A single tryptophan, the only one in its chain, sits on a loop beside the binding site of a PEP-CTERM protein-sorting domain-containing protein from Burkholderiales. That protein was the target for a 72-residue minibinder built from two helices.

Target sequence: MKLKSLVLAAALLPAFGSAFAEDITIDLIGGPNVYSALVGNTHTEGAFSDTFTFTGFSGAGTVFAGLINNAAPWSDVSFTEVTLNGVDVNTADLGPLSIAAILGQDVTGPLTLVVSGTVTGDVATYGGNFTVTAVPEPATYGMLAGGLGVLAFAARRRKQQ

Starting binder: SKEEKMLAILLQMKEVADRNSNFSDEIEKKIEATSSEKEIEKLIKENADYAAKSQIELQNLFNQIVAVYQSQ

Computed backbone of the complex, before any changes:
């Protein structure tokens, strides 16, 4: 039975090219307060490194994400390094549960998520939700700062400097 | 505390993953015990359906962790 699975998976494998980085562009949906997308990928046995570049969000925000592999009979994912904008993301292996968790990382776009790991077995998948809660510029602070700037600029121009 | 609640939910996630792994192991044993192609197809689908439900439950539990983290 395991041999049947290995033979089937091997027949579907592309030519040698493991450890290639995959570049994936994902559109974040929603807004203006909360943006989200599904993130994930499927890999055959061996090391992988996926780069997710997100579009549809700019400005400041706070990211929450959970990338989950739930071990199947013939496959497992172990996360070796996960980063969001170059900052390490917490990972854990809890028996058959593998998780990479982002709990409130502050970011300013653009967003790049790099997911590196290994697949044990023929083929495995990881995935989950990636959510950005935008940090809106407070209207009061923006109005005060902007208004003072405009007035200072206007005063300088009136002096014909 | 928030930390205690989040840890409890993470342990629930581990329990879900453990149950899924045990179910998958039992399915594998049944696949190995049969030469019937129809039975093997049925068992693969049964395993896939169970795993899909487990994945949804895991994501829902993670969303509960986020909700606890964001609570006041």
């Amino acid at each position: 039975m395991k041999l049947k699975s290995l033979v089937l998976a091997a027949a579907l494998l592309p030519a040698f090219g493991s450890a290639f980085a995959e570049d994936i562009t994902i559109d974040l949906i929603g807004g203006p307060n909360v943006y989200s997308a599904l993130v994930g990928n499927t890999h055959t046995e061996g090391a992988f490194s996926d780069t997710f570049t997100f579009t549809g969000f700019s400005g400041a925000g706070t990211v929450f994400a959970g990338l989950i592999n739930n071990a199947a009979p013939w496959s497992d994912v172990s996360f070796t390094e996960v980063t969001l904008n170059g900052v390490d993301v917490n990972t854990a292996d809890l028996g058959p549960l593998s998780i990479a968790a982002i709990l409130g990382q502050d970011v300013t776009g653009p967003l790049t998520l790099v997911v590196s790991g290994t697949v044990t077995g023929d083929v495995a998948t990881y995935g989950g939700n990636f959510t950005v809660t935008a940090v809106p510029e407070p209207a009061t602070y923006g109005m005060l700062a902007g208004g003072l700037g405009v007035l200072a600029f206007a005063a300088r121009r009136r002096k014909q400097q | 505390s928030k930390e205690e609640k989040m840890l409890a939910i993470l342990l629930q996630m581990k329990e879900v993953a453990d149950r899924n792994s045990n179910f998958s192991d039992e399915i594998e044993k049944k696949i190995e015990a049969t030469s019937s192609e129809k039975e093997i197809e049925k068992l693969i689908k049964e395993n896939a359906d169970y795993a899909a439900k487990s994945q949804i439950e895991l994501q829902n539990l993670f969303n509960q962790i986020v909700a606890v983290y964001q609570s006041q």

At the start, the binder's first helix lay against target residues N70, P73, L94, P96 and L97, while its second covered a largely hydrophobic strand surface including F64, I68 and L103. Each mutant was made from the best design so far, called the baseline, and all changes were to the binder. The structures and binding effects here were computed, and only experiments could confirm them.

## Mutant 1: S24F

S24, in the first helix, rested against target P73. Placed in the starting design, S24F shifted predicted binding favorably, and the mutant became the baseline.

The new ring packed against target L12, A72 and W74, probably covering nonpolar surface that serine could not reach. Nearby, binder N20 and the backbone of A17 gained hydrogen bonds to target N70.

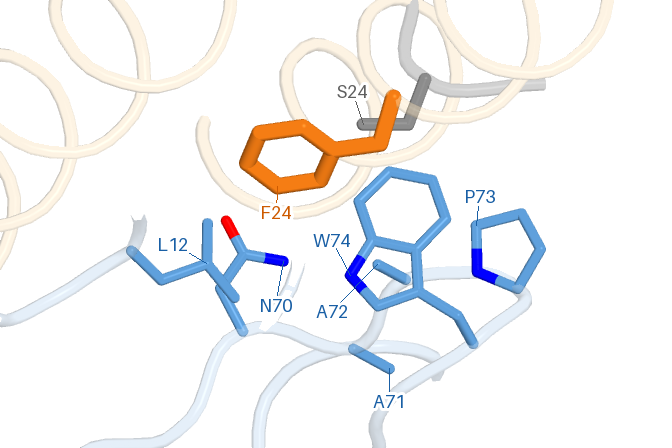
S24F beside target L12, A72, P73 and W74, with the old side chain gray, the new one orange and target residues blue. These views use one predicted model apiece and draw its polar contacts as dashes; a bond that most other predictions lack is treated as absent in the text.

## Mutant 2: A17G and I40E

A17 hydrogen-bonded to target N70 and packed against P96 and L97, while I40, in the second helix, grazed target K4. With A17G and I40E, the binder was predicted to bind less readily.

E40 formed a salt bridge with K4, but G17 lost the hydrogen bond and most of the packing. Glycine lacks alanine's methyl group and tends to loosen helices, which may have outweighed the new charge pair.

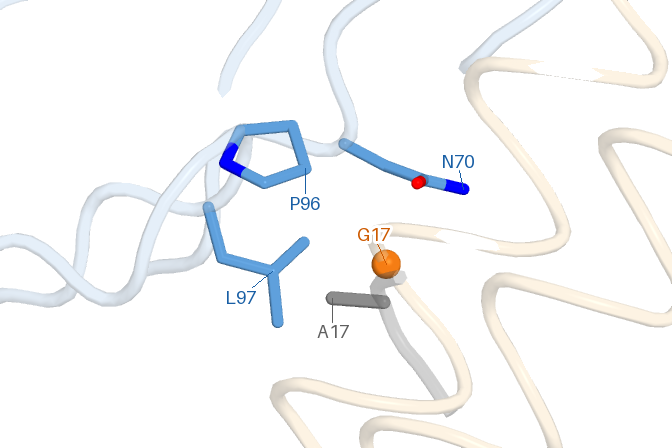
A17G near target N70, P96 and L97.

## Mutant 3: M13A, N20F and F62Y

M13 brushed target I68, L97 and I99, N20 hydrogen-bonded to target N70, and F62 nestled among target A65, G66, I99, A101 and L103. Should the binder carry M13A, N20F and F62Y, the prediction went, its affinity would fall sharply.

No reliable bound arrangement emerged. Removing a hydrogen-bonding amide or pushing a hydroxyl into a greasy patch could each be costly, but the changes could not be separated.

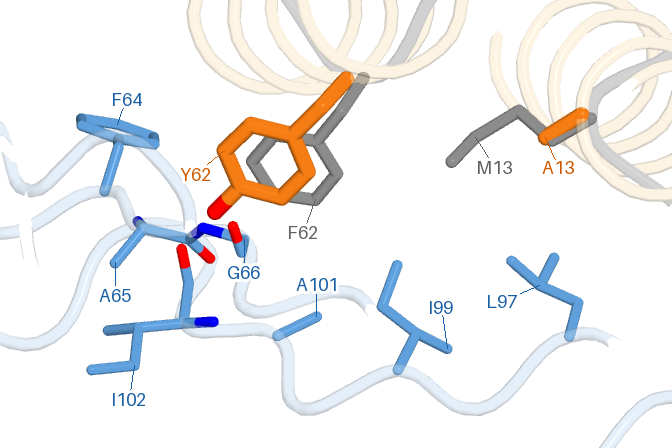
F62Y and M13A laid onto the earlier design's pose, near target A65, G66, L97, I99 and A101.

## Mutant 4: A48E and F62M

This mutant combined A48E, where alanine touched target A11, with F62M on the hydrophobic strands. As I read the prediction, it was a large loss for binding.

The binder shifted, and E48 found no lasting partner. M62 touched target G66, I68 and I99 but let go of A65, A101 and L103. A flexible chain may fill that patch less well than a flat ring, though the new charge could also have hurt.

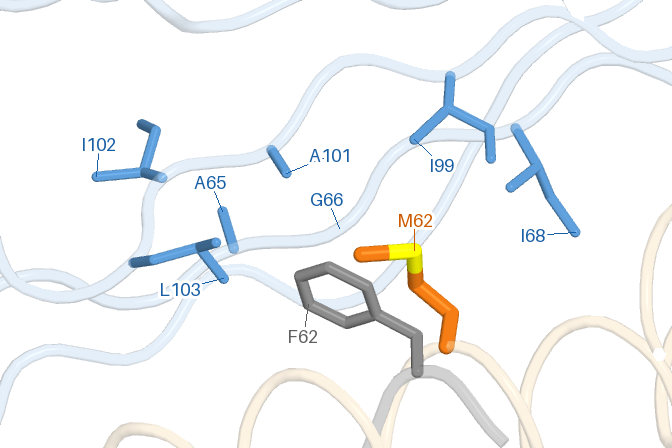
F62M among target A65, G66, I68, I99, A101 and L103.

## Mutant 5: F24D and E28Q

F24 packed against target L12, A72 and W74, and E28 against target P73 and W74. In the baseline, F24D and E28Q moved modelled binding in an unfavorable direction.

D24 hydrogen-bonded with W74, and Q28 turned to target M1, but the bonds from binder A17 and N20 to target N70 vanished. The new polar contacts apparently could not repay those losses and the missing ring.

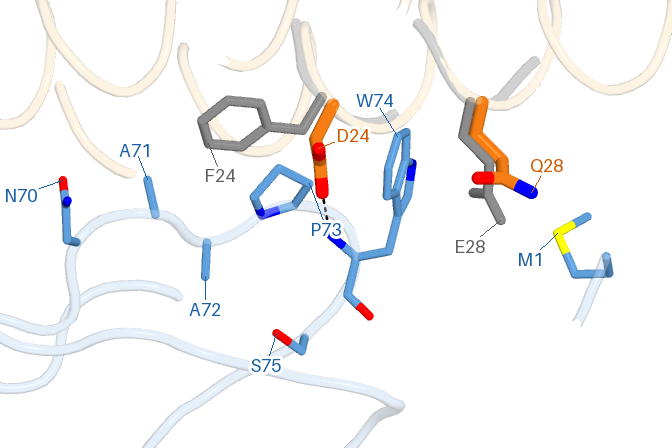
F24D and E28Q near target M1, A72, P73 and W74.

## Mutant 6: L10V and A48R

L10 leaned on target L94, and A48 on target A11. Given L10V and A48R, the binder was expected to bind less readily.

R48 still touched A11, whereas the shorter V10 hardly reached L94. Thinner hydrophobic packing is a plausible cause, as is a bulky charge facing a nonpolar helix.

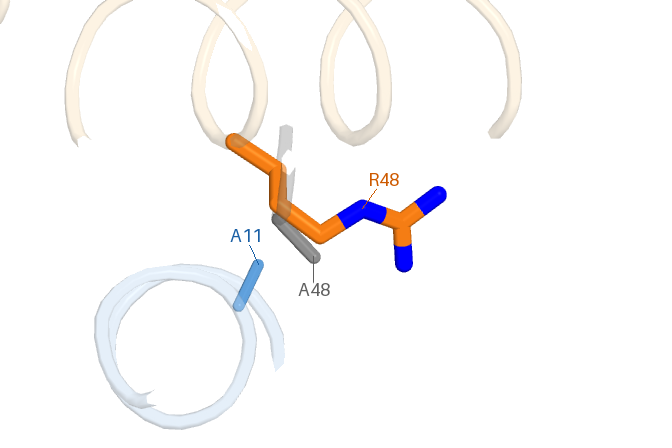
A48R beside target A11.

## Mutant 7: E28L

E28 lay against target P73 and W74. If the binder carried E28L, its computed affinity held about steady, so the baseline stayed.

Leucine kept those contacts and added target K4, while binder A48 lost touch with target A11. Glutamate's carbon stem may already have supplied much of the useful packing.

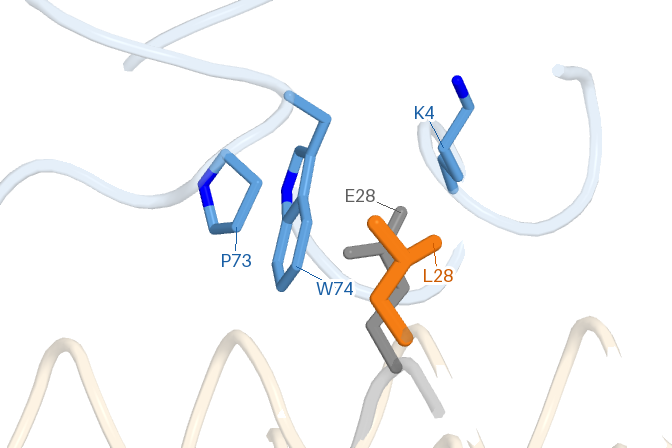
E28L near target K4, P73 and W74.

## Mutant 8: Q70F

Q70, near the binder's end, packed against target F64. To my eye, Q70F was a loss for predicted binding.

F70 also packed against F64, and distant binder E32 lost contact with target M1. Pairing aromatic rings sounds attractive, and the contacts did little to explain the decline.

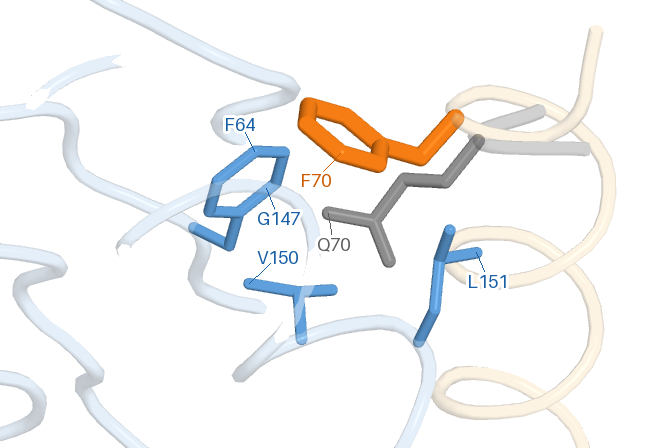
Q70F with target F64, G147, V150 and L151, the old binder laid onto the new pose.

## Mutant 9: L58I

L58, in the second helix, sat on target I68 and N70. Introduced into the baseline, L58I shifted predicted binding strongly for the worse.

I58 kept those neighbors and added target L97, yet binder A17 and N20 lost their hydrogen bonds to N70. Isoleucine branches closer to the backbone than leucine, and that shape may have disturbed how the helices sat around N70.

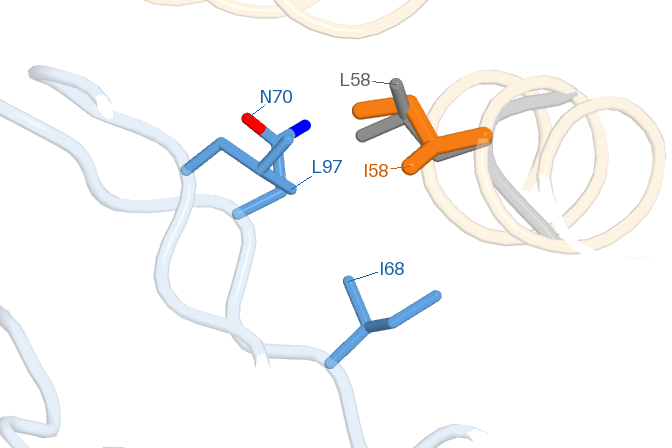
L58I near target I68, N70 and L97, the old binder laid onto the new pose.

## Mutant 10: N63H and I65W

N63 skimmed target N129, and I65 packed against target L103. Bearing N63H and I65W, the binder was modelled to bind far less readily.

Each new residue kept its predecessor's contact, but binder Q59 traded its hydrogen bond to the backbone of target N129 for one to G66, and binder L10 left target L94. The larger rings may have nudged the binder out of register.

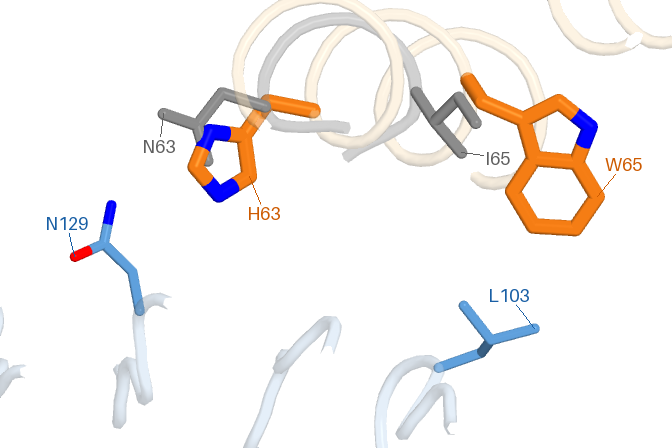
I65W and N63H beside target L103 and N129.

## Mutant 11: A17Y and F24L

A17 fitted against target N70, P96 and L97, and F24 against target L12, A72 and W74. Were the binder to carry A17Y and F24L, its expected affinity would drop steeply.

The complex had no convincing predicted arrangement. Tyrosine was probably too large for alanine's niche, although losing the ring at 24 may have contributed.

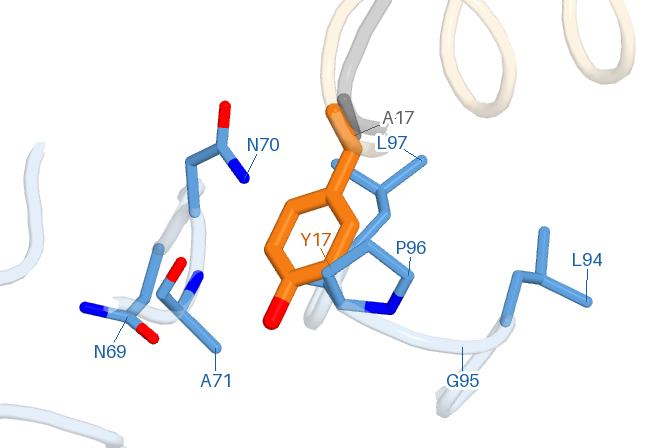
A17Y laid onto the earlier design's pose, near target N70, P96 and L97.

## Mutant 12: S21D

S21, in the first helix, touched target P96. In my reading, S21D counted against predicted binding.

D21 still touched P96, but the hydrogen bond from binder A17 to target N70 disappeared. A carboxylate likely found little to compensate it among these prolines and alanines.

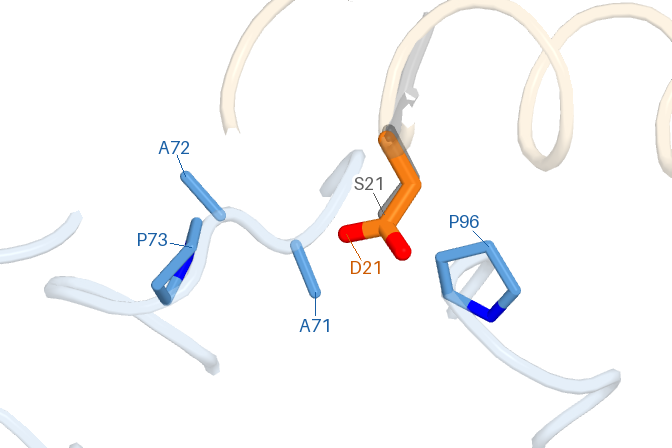
S21D near target A71, A72, P73 and P96.

## Mutant 13: S21Y and A52I

S21 contacted only target P96, and A52 had no consistent partner. Added to the baseline, S21Y and A52I shifted computed binding favorably, and both were carried forward.

Y21 spread across target A71, A72, P73 and P96, while I52 only grazed target A11 and binder F24 left target L12. Aromatic rings pack well on proline, making tyrosine the likelier contributor, though it was never tested alone.

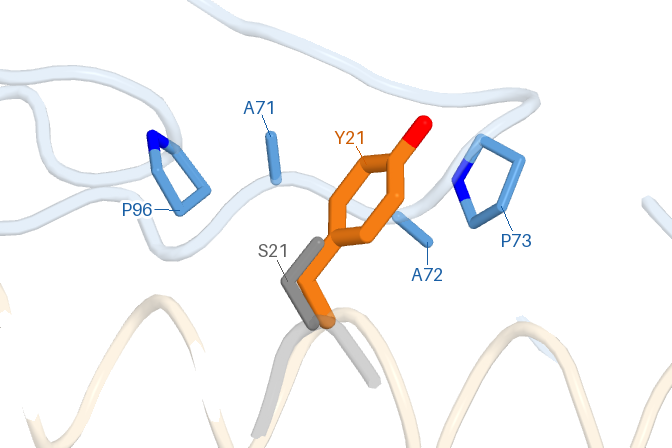
S21Y against target A71, A72, P73 and P96.

## Mutant 14: F24E and I65A

F24 now rested on target A72, and I65 on target L103. With F24E and I65A, the binder was predicted to engage the target less readily.

E24 touched A72 and W74, but A65 fell away from L103. As in the F24D mutant, binder A17 and N20 lost their hydrogen bonds to target N70, suggesting that the ring helped seat the first helix.

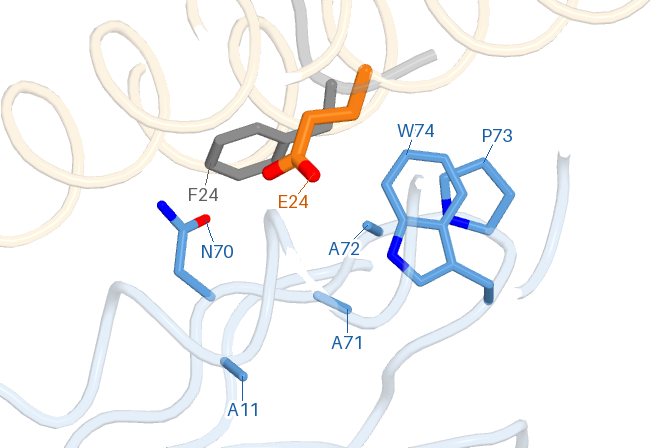
F24E near target N70, A72 and W74.

## Mutant 15: D18E, E28L and I40T

D18 touched target P96, E28 now contacted target W74 and formed a salt bridge with K4, and I40 had no regular partner. Should the binder carry D18E, E28L and I40T, the model said, its affinity would rise. This became the baseline.

E18 stayed on P96, L28 packed against target M1, P73 and W74, and T40 reached K4. Binder Q55 also met target F16. E28L alone had made little difference earlier, so the gain may have depended on its companions or the newer baseline.

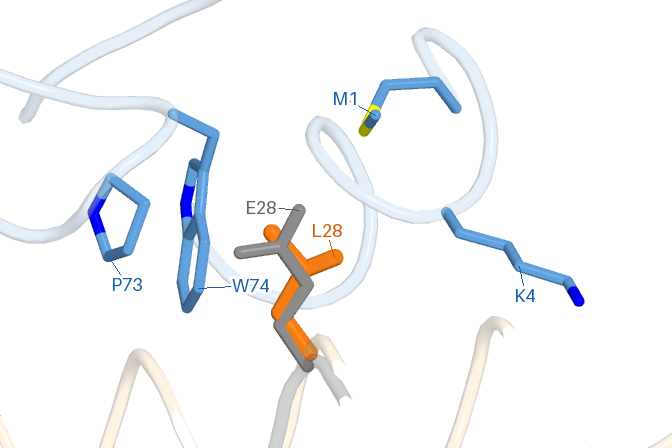
E28L near target M1, K4, P73 and W74.

## Mutant 16: K14S

K14 lay along target L94. As I saw it, K14S was a non-event for predicted binding, and it was not kept.

S14 still touched L94 and hydrogen-bonded to its backbone, perhaps offsetting the loss of lysine's long carbon chain.

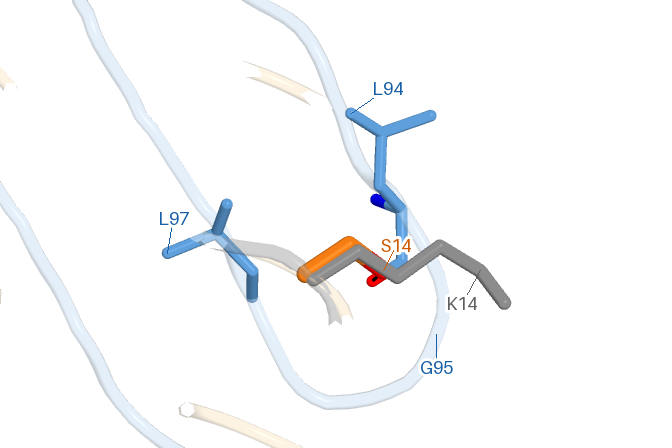
K14S beside target L94, G95 and L97.

## Mutant 17: N47K and Q59N

N47 hydrogen-bonded to the backbone of target L8, and Q59 to that of target N129. Put into the baseline, N47K and Q59N shifted predicted binding very unfavorably.

K47 kept the L8 bond and added target W74. N59 lost its bond and merely brushed target I68, G127 and G128. Being one carbon shorter, it probably could not reach, though lysine's share of the loss remained unknown.

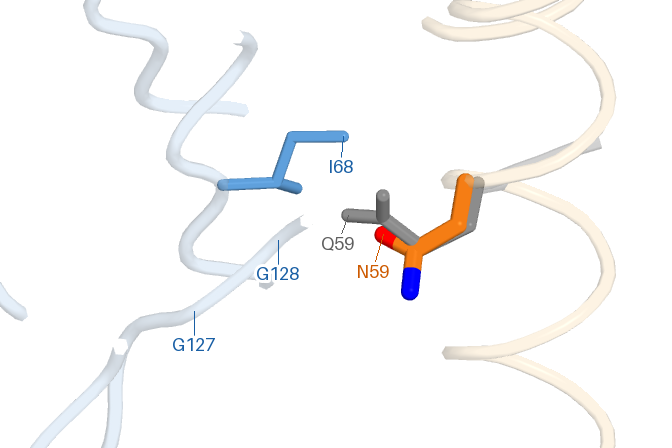
Q59N near target I68, G127 and G128, the old binder laid onto the new pose.

## What the target wants

The best design was mutant 15, carrying D18E, S21Y, F24, L28, I40T and A52I, with F24 and L28 coming from S24F and E28L. Its predicted binding was far better than the start's, and its interface was confidently modelled.

Final binder: SKEEKMLAILLQMKEVAERNYNFFDEILKKIEATSSEKETEKLIKENADYAIKSQIELQNLFNQIVAVYQSQ

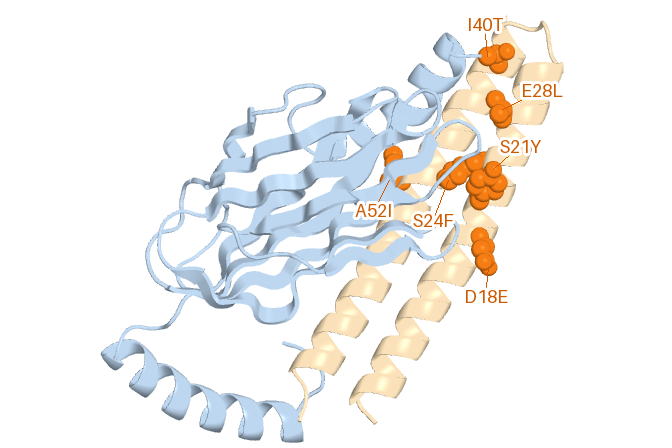
The final complex, with the target pale blue, the binder pale orange and side chains that differ from the start as orange spheres.

On the binder's first helix, the predictions favored aromatic rings at 21 and 24, covering the target loop from A71 to W74, with alanine at 17 and asparagine at 20 hydrogen-bonding to target N70. On the second, they favored leucine at 58 against target I68 and N70, glutamine at 59 reaching the backbone of target N129, and phenylalanine at 62 and isoleucine at 65 on the hydrophobic strands. Several of these preferences rested on combined changes and were correspondingly less certain.

Binder positions 14 and 28 tolerated the alternatives tried alone. The predictions argued against acids at 21 or 24, charges at 48, glycine or bulk at 17, isoleucine at 58 and phenylalanine at 70. Above all, they favored covering nonpolar surface while leaving the hydrogen bonds to target N70 and N129 intact.